# Editing an antibody Fv against a Ner winged helix-turn-helix protein

The starting antibody covers a surface of helices and adjoining loops on a Ner winged helix-turn-helix DNA-binding domain-containing protein from Oceanospirillaceae. There, several acidic side chains and a lysine lie among exposed hydrophobic residues. Nothing here is tested in the laboratory: all structures and effects on binding are computed.

Target sequence: MSKTISAHSVQDDWSRQRVLFAVRDKGISFAELARRHGYQNPRTLYNVFYAPYPKAQKIIADFLEVNPEEIWPSRYQAGFAA

Starting design: VH: EVQLVESGGGLVQPKGSLKLSCATSGFNFSDGFMHWVRQAPGKDLEWVARILNKANNYATYYAASVKDRITISRDDSQSMLYLEMNSLRSEDTAMYYCVRSGRGSDGKYQIFWGQGTTLTVSS VL: EIQMTQTTSSLSASLGDRVTISCRASQDIYKFLNWYQQQPDGAVKLLIYYTNRLQSGVPSRFSGSGSGTDYSLTITNLEQEDIATYFCQQHPSSVYTFGGGTKLEIK

Predicted starting complex, target first:
């Protein structure tokens, strides 16, 4: 039996640790990124790691200067989220 | 069409001051990060500074070689980028490029460069 | 700051050839690497971002690869318009740096 390569799975996504490291390497904490974008509770931005969260995905990807499908390919099928 | 047009270059004396400008059109300026990149004659490209968008509090970053002598700023209402340069040195002689990074209308990451303006610092 | 090295400062090749331009980072840059093309007149454009993603409008004969500290740009089926200098650039840190450039000449 052979398996065909299909749509991206959650295993293809960056780990939480990889995202947090990338933000810190840019010079700020993940919590500070959240505060800059108006989150009263920075923990709210961490919800991106548990379920699709297009706003948070865009905030993080824009800060890292990559497309969000590079970070979360499993959340993007054909084309881009608007 | 995308345009980034630098201006304000020219001949200046050492220790002098100059303000470069970049007029932009054809993209959403307010969403982008803006940069200045320079190239001395016959030399490598050197990133000089960047300024983030409003959502990131217009945070600024500078190369160590120019820190404390330059200020990057932007005017989102006019779609303009600026570079104020003080205490100019001969090593600041270069072509200065305006650069925009950010998403295009298709949601994909894009980078656009201007044609550059020349700054010459001479005695 | 992260230093980017392009050890080959110039290359000569024939039309239709395949060339590979190398770029090495002083530390892991986690695929945060862009490739730029600078024309002889000084005009610069992005070719590839995030190691291997082609910018819109760039011919598919350009491709990128790499990970960790070692990256490369490959150009196949060289055309006259490919006479240019190619720069790599890192962006995982808050301070960005470019490689020294590789000038491509076509015989």
């Amino acid at each position: 039996m052979s398996k065909t390569i299909s749509a991206h799975s959650v295993q293809d996504d960056w780990s939480r640790q990889r995202v947090l490291f990338a933000v810190r390497d840019k010079g700020i904490s993940f919590a500070e990124l959240a505060r800059r974008h108006g989150y009263q509770n920075p923990r709210t931005l961490y919800n991106v790691f548990y379920a699709p969260y297009p706003k948070a995905q865009k905030i993080i990807a824009d800060f890292l200067e990559v497309n969000p499908e590079e970070i979360w390919p499993s959340r993007y099928q054909a084309g881009f989220a608007a | 069409e995308v345009q980034l047009v630098e201006s304000g270059g020219g001949l200046v004396q050492p220790k002098g001051s100059l303000k470069l400008s970049c007029a932009t059109s054809g993209f959403n300026f307010s969403d982008g990060f803006m940069h200045w990149v320079r190239q001395a004659p016959g030399k490598d490209l050197e990133w000089v500074a960047r300024i983030l968008n409003k959502a990131n509090n217009y945070a600024t970053y500078y190369a160590a070689s120019v820190k404390d002598r330059i200020t990057i700023s932007r005017d989102d209402s006019q779609s303009m980028l600026y570079l104020e340069m003080n205490s100019l040195r001969s090593e600041d002689t270069a072509m200065y490029y305006c650069v925009r990074s950010g998403r295009g209308s298709d949601g994909k990451y894009q980078i656009f460069w201007g044609q550059g303006t020349t700054l010459t610092v001479s005695s | 700051e992260i230093q980017m090295t392009q050890t080959t400062s110039s290359l000569s090749a024939s039309l239709g050839d395949r060339v590979t331009i190398s770029c090495r980072a002083s530390q892991d840059i986690y695929k945060f690497l862009n490739w730029y093309q600078q024309q002889p007149d000084g005009a610069v454009k992005l070719l590839i971002y995030y190691t291997n993603r082609l910018q819109s409008g760039v011919p598919s004969r350009f491709s990128g690869s790499g990970s960790g500290t070692d990256y490369s740009l490959t150009i196949t089926n060289l055309e006259q318009e490919d006479i240019a200098t190619y720069f790599c650039q890192q962006h995982p840190s808050s301070v960005y740096t470019f490689g020294g450039g590789t000038k491509l000449e076509i015989k």

Numbering is sequential along each chain and follows no antibody scheme. Antibody residues are labelled heavy or light, and unlabelled residues belong to the target. Initially, the heavy chain meets D62, F63 and the loop from E65 to N67, while the light chain shares that loop and extends to W14, F21, A22, K26 and E70. Each step edits the incumbent, the best design so far, and is compared with it.

## 1. Heavy 106, light 49 and 96

The edits are D to E at heavy position 106, Y to A at light position 49 and Y to F at light position 96. Heavy D106 has no stable contact, light Y49 hydrogen-bonds to N67, and light Y96 in CDR-L3 bonds to K26 and E65.

Predicted binding is weaker, so the starting design stays. Both tyrosines' bonds disappear, and a new salt bridge from heavy R50 to E65 apparently cannot compensate.

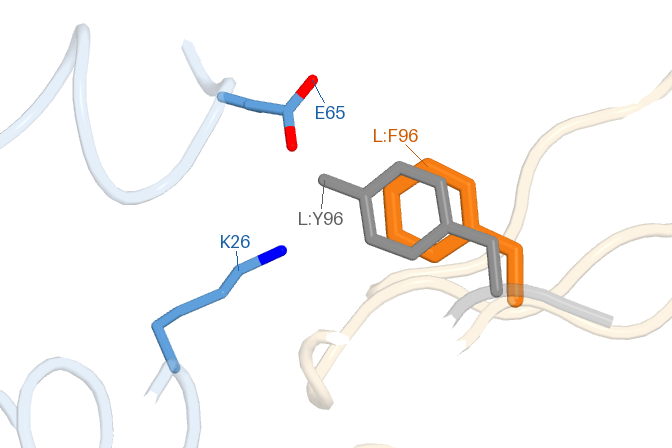
Y to F at light position 96 beside K26 and E65, with the old side chain gray, the new one orange and target residues blue. These views use one predicted model apiece and draw its polar contacts as dashes; the description keeps to bonds found in a majority of the models.

## 2. Heavy 109 and light 96

Y to W at heavy position 109 accompanies Y to F at light position 96. Heavy Y109 in CDR-H3 rests on E65 and bonds to N67 through its backbone; light Y96 bonds to K26 and E65.

The pair is expected to hurt and is dropped. Tryptophan adds contact with D62, but phenylalanine again loses both bonds. The missing hydroxyl is the common suspect, though neither step isolates it.

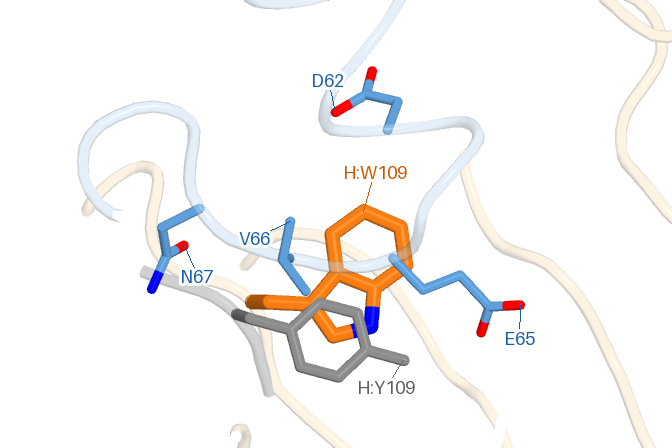
Y to W at heavy position 109, with D62, E65, V66 and N67.

## 3. Light 92 and 93

CDR-L3 receives P to L at position 92 and S to G at position 93. Both original residues only graze D25 and K26.

The modelled interface improves, and both edits enter the incumbent. Light G93 forms a backbone hydrogen bond to K26, while the leucine remains peripheral. Together, the edits may let the loop settle better against the helix.

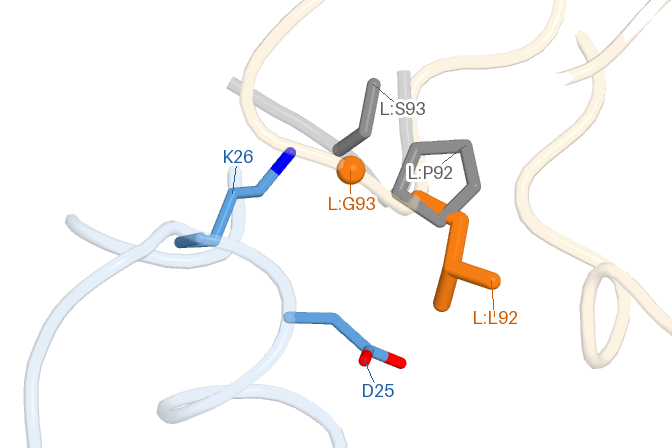
P to L at light position 92 and S to G at light position 93, with D25 and K26.

## 4. Heavy 33

The edit is F to W at heavy position 33, in CDR-H1, where phenylalanine lies against D62, F63 and E65.

The result is a predicted loss, and phenylalanine stays. Tryptophan gives up D62, heavy L52 loses F63, and heavy N56 loses its bond to H37. The larger ring probably displaces neighboring CDR-H2.

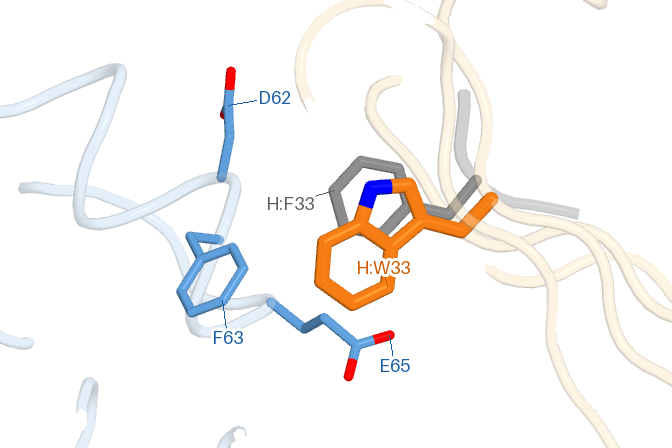
F to W at heavy position 33, with D62, F63 and E65.

## 5. Heavy 55 and 108

The heavy chain takes A to S at position 55 and K to E at position 108. The alanine brushes R36 and H37, and the lysine forms a salt bridge with E69.

Predicted binding is about the same, and the incumbent stands. Serine adds no contact, glutamate faces the like charge of E69, and heavy Y109 loses its backbone bond to N67. The E69 bridge therefore seems dispensable.

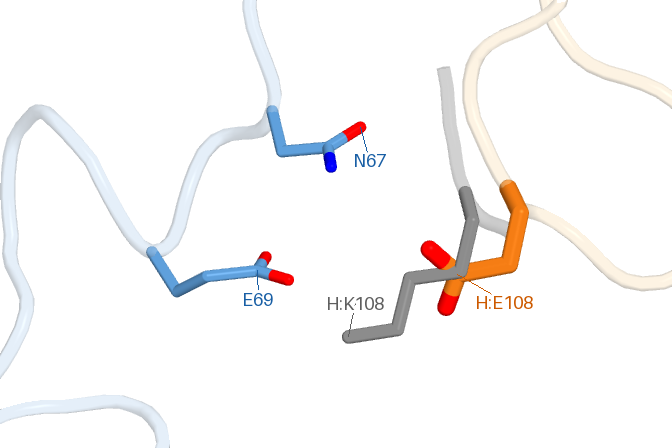
K to E at heavy position 108, with N67 and E69.

## 6. Heavy 33 and light 30

F to M at heavy position 33 joins Y to W at light position 30. The phenylalanine touches D62, F63 and E65, while the CDR-L1 tyrosine's backbone bonds to R18.

Together they are predicted to be harmless, but neither is kept. Methionine retains only E65, whereas tryptophan adds packing against R18 and F21. These changes may offset each other.

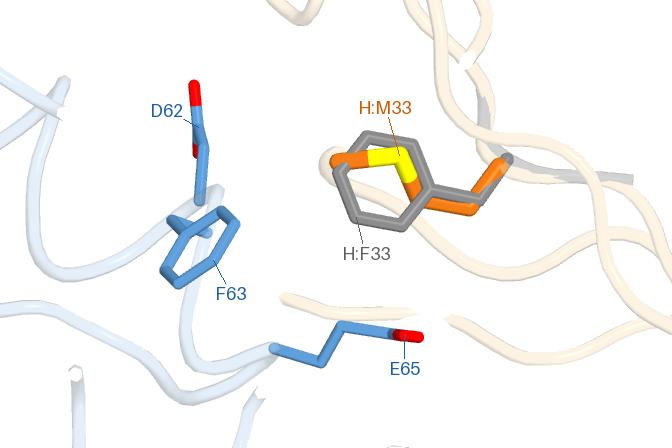
F to M at heavy position 33, with D62, F63 and E65.

## 7. Heavy 109

Y to M at heavy position 109 replaces a ring that, in the incumbent, both touches and hydrogen-bonds to E65.

This is a predicted gain and is carried forward. Methionine lies across E65 and V66 and keeps the backbone bond to N67. New bonds link heavy H35 to E65 and light H91 to the L64 backbone, suggesting that a flexible side chain lets the target loop fit more closely.

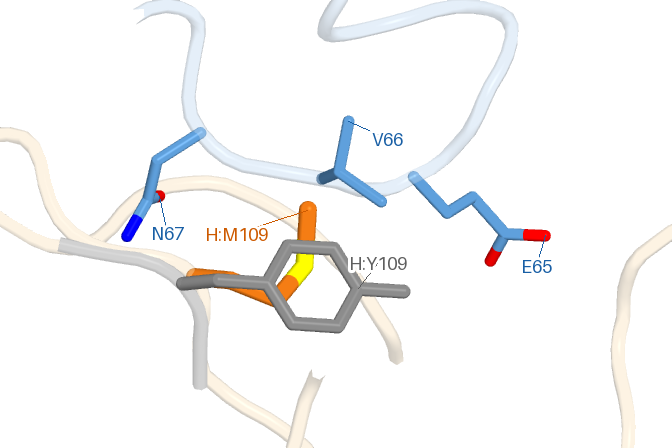
Y to M at heavy position 109, with E65, V66 and N67.

## 8. Heavy 50 and 55

CDR-H2 receives R to K at position 50 and A to N at position 55. The arginine sits near the similarly charged K26, and the alanine skims R36 and H37.

The modelled interface deteriorates sharply, and both edits are discarded. Lysine bridges to E65 while remaining near K26, and asparagine touches H37. However, heavy N56 loses its bond to H37 and light H91 its bond to L64. These losses may contribute, but hardly explain the size of the effect.

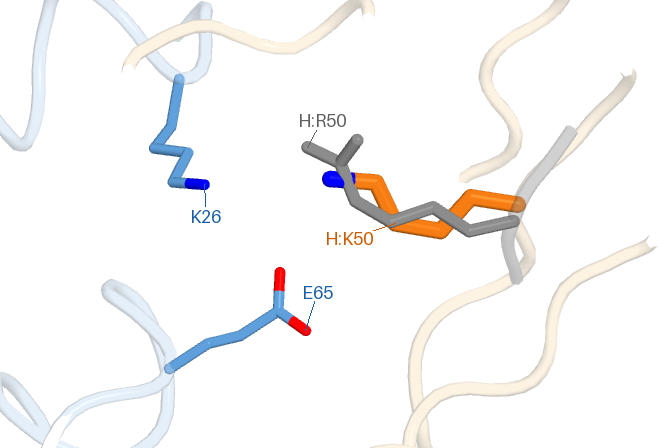
R to K at heavy position 50, with K26 and E65.

## 9. Heavy 53, 106 and 109

The heavy-chain edits are N to S at position 53, D to S at position 106 and M to Y at position 109. Only the methionine has steady contacts, with E65, V66 and N67.

The set is predicted to be harmful and is not adopted. Tyrosine bonds to E65 again, but the V66 packing and both bonds gained in step 7 vanish. This reversal is the likeliest cause, since neither serine engages the target.

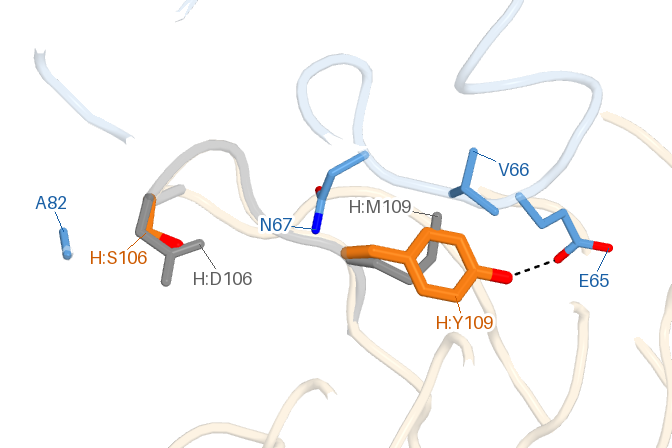
M to Y at heavy position 109 and D to S at heavy position 106, with E65, V66, N67 and A82.

## 10. Heavy 57, light 50 and 55

This step combines N to W at heavy position 57, Y to W at light position 50 and Q to Y at light position 55. Heavy N57 in CDR-H2 scarcely reaches R36. In CDR-L2, light Y50 bonds to W14 and touches V66 and E70, while light Q55 has no stable partner.

Predicted binding is stronger, and all three join the incumbent. Heavy W57 covers I28, L33, R36 and F63; light W50 lies against W14, V66 and E70 and bonds to E70; light Y55 stays unengaged. Heavy G102 gains a backbone bond to E65 as heavy H35 and heavy M109 lose that residue. Greater hydrophobic burial plausibly explains the gain, although the contributions cannot be separated.

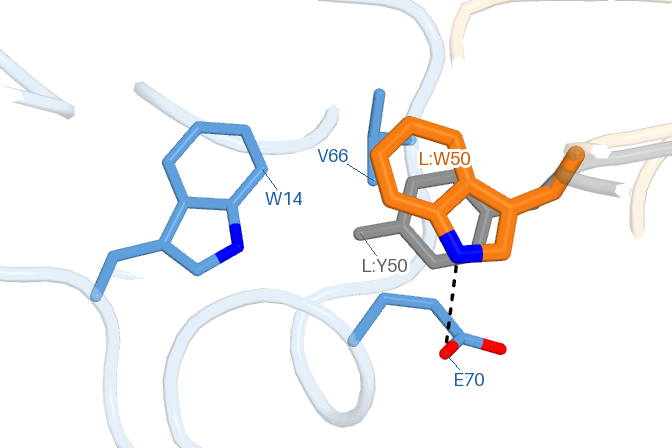
Y to W at light position 50, with W14, V66 and E70.

## 11. Heavy 33, 102 and 103

The heavy chain takes F to E at position 33, G to D at position 102 and R to H at position 103. The phenylalanine touches F63 and E65, the glycine backbone bonds to E65, and the arginine bridges to D62, bonds to N67 and touches P68.

A large predicted loss leaves the incumbent in place. The variant cannot be placed reliably, so its contacts are unknown. Adding two acids and removing an arginine beside D62 and E65 probably creates repulsion.

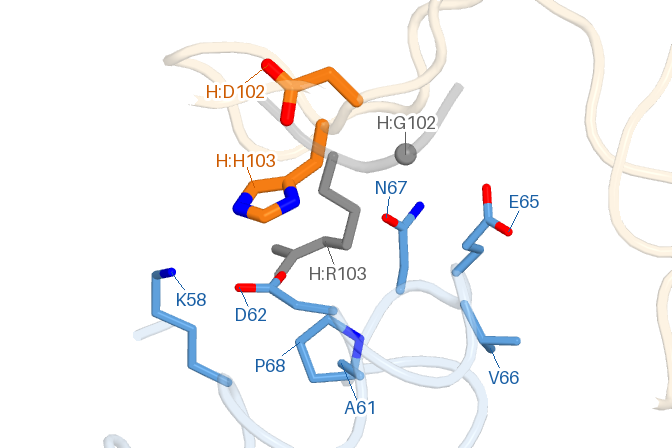
R to H at heavy position 103 and G to D at heavy position 102, overlaid on the incumbent's pose near D62, E65, N67 and P68.

## 12. Light 93

G to D at light position 93 alters a residue whose backbone bonds to K26.

The modelled effect is roughly neutral, and glycine remains. Aspartate loses the bond and only brushes D25 and K26, while heavy R103 gains packing with A61 and N67. Either the bond matters little or these contacts compensate.

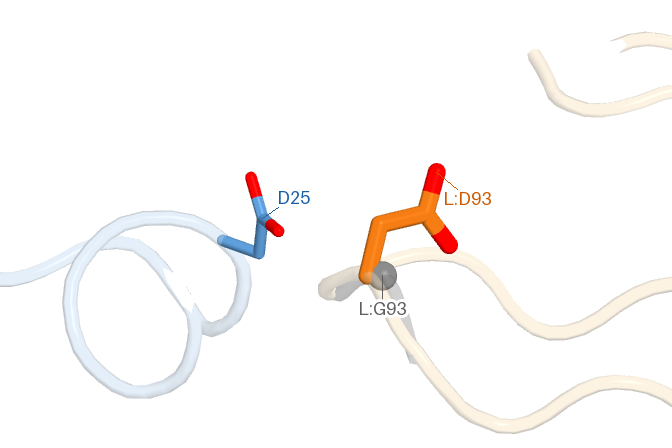
G to D at light position 93, with D25.

## 13. Heavy 33 and 107

F to W at heavy position 33 is paired with G to F at heavy position 107. Heavy F33 contacts F63 and E65, and heavy G107 in CDR-H3 just reaches N67.

Predicted binding is much weaker, and neither edit survives. Tryptophan keeps the same partners and the new phenylalanine meets K58, but heavy G102 loses E65 and heavy R103 loses P68. The combined bulk may distort CDR-H3.

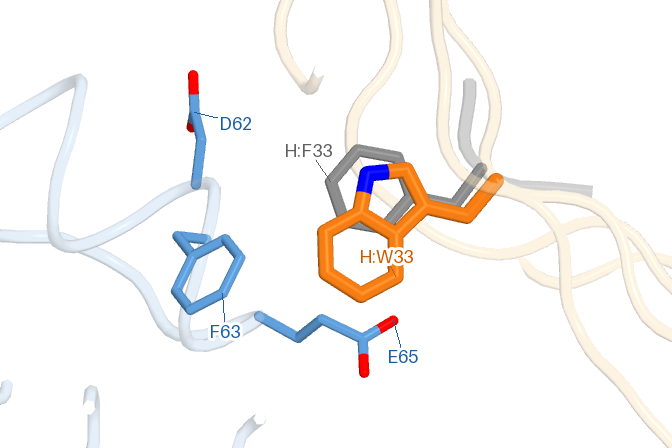
F to W at heavy position 33, with D62, F63 and E65.

## 14. Heavy 57, light 50 and 92

The edits are W to S at heavy position 57, W to Y at light position 50 and L to F at light position 92. Heavy W57 spans I28, L33, R36 and F63, light W50 covers W14, V66 and E70, and light L92 touches D25.

The modelled interface deteriorates, so the incumbent holds. Serine keeps only R36, and tyrosine loses W14 and the E70 bond. Phenylalanine adds F21 and A22, apparently too little to replace what the tryptophans bury.

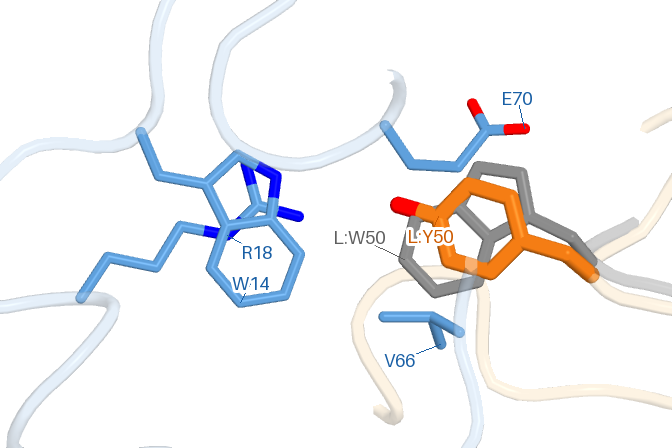
W to Y at light position 50, with W14, R18, V66 and E70.

## 15. Light 91

H to D at light position 91 replaces a CDR-L3 residue that rests against E65 and bonds to K26 through its backbone.

This edit is expected to hurt greatly and is rejected. The backbone bond persists, but the E65 contact goes, the antibody shifts, and heavy W57 leaves I28 and L33. Repulsion between aspartate and E65 is the likely trigger.

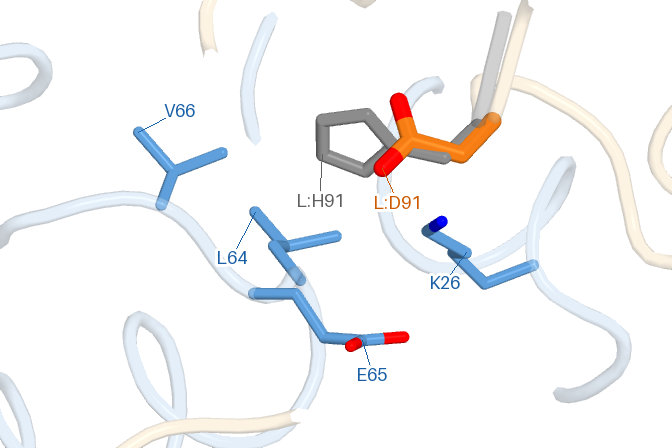
H to D at light position 91, with K26, L64, E65 and V66.

## 16. Heavy 103, light 32 and 92

R to Y at heavy position 103 comes with F to Y at light position 32 and L to G at light position 92. The arginine engages D62, N67 and P68, the phenylalanine W14 and V66, and the leucine D25.

The combination is predicted to be very harmful and is set aside. Heavy Y103 contacts V66 and N67 without the D62 salt bridge, light Y32 adds a bond to the L64 backbone, and glycine barely reaches D25. Heavy G102 and light H91 also lose E65. Removing the positive charge may matter most, but is not tested alone.

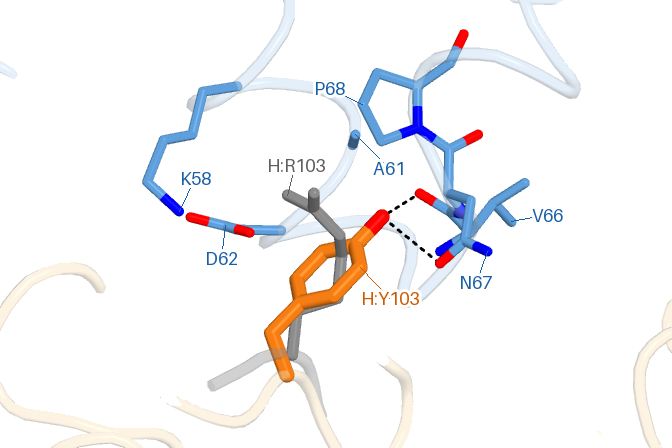
R to Y at heavy position 103, with D62, V66, N67 and P68.

## 17. Light 32

F to Y at light position 32 now appears alone, adding a hydroxyl to the CDR-L1 ring that lies against W14 and V66.

Predicted binding is weaker, though less severely than in step 16, and phenylalanine is retained. Tyrosine keeps both partners, but light H91 loses E65 and light L92 loses D25. The hydroxyl may nudge CDR-L3 out of place.

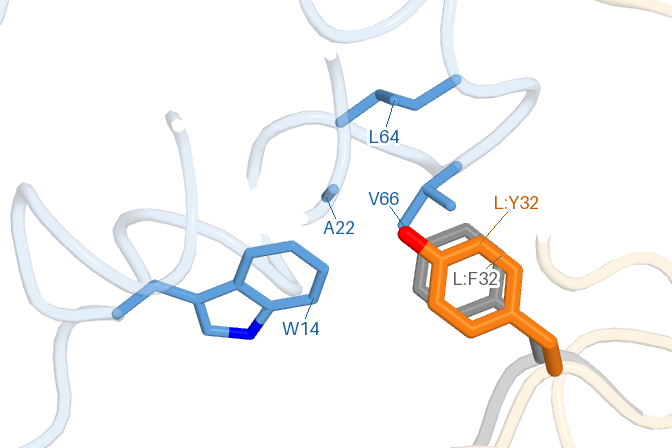
F to Y at light position 32, with W14, A22, L64 and V66.

## The resulting design

The best design is the incumbent from step 10, whose predicted binding is much stronger than at the start. It carries light L92 and light G93 from step 3, heavy M109 from step 7, and heavy W57, light W50 and light Y55 from step 10.

Final design: VH: EVQLVESGGGLVQPKGSLKLSCATSGFNFSDGFMHWVRQAPGKDLEWVARILNKANWYATYYAASVKDRITISRDDSQSMLYLEMNSLRSEDTAMYYCVRSGRGSDGKMQIFWGQGTTLTVSS VL: EIQMTQTTSSLSASLGDRVTISCRASQDIYKFLNWYQQQPDGAVKLLIYWTNRLYSGVPSRFSGSGSGTDYSLTITNLEQEDIATYFCQQHLGSVYTFGGGTKLEIK

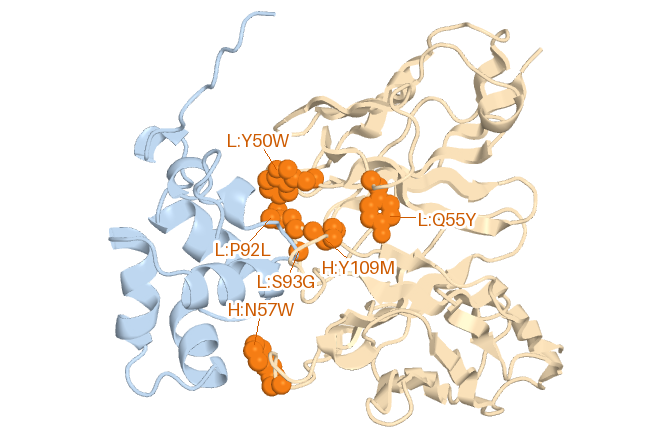
The final complex, with the target pale blue, the antibody pale orange and side chains that differ from the start as orange spheres.

## What the target wants from a binder

The predictions favor a polar center around K26 and E65, flanked by hydrophobic packing. At the center, they favor tyrosine at light 96 to bond with both charges, histidine at light 91 against E65, and arginine at heavy 103 to pair with D62. Flexible methionine is preferred to tyrosine at heavy 109. On the flanks, they favor tryptophan at heavy 57 over I28, L33 and F63, and at light 50 over W14 and V66. Support for light 96, heavy 103 and both tryptophans comes only from combined edits.

The predictions disfavor enlarging the phenylalanines at heavy 33 and light 32, and show that conservative edits can disturb neighboring loops. Above all, they argue against placing acidic side chains close to E65.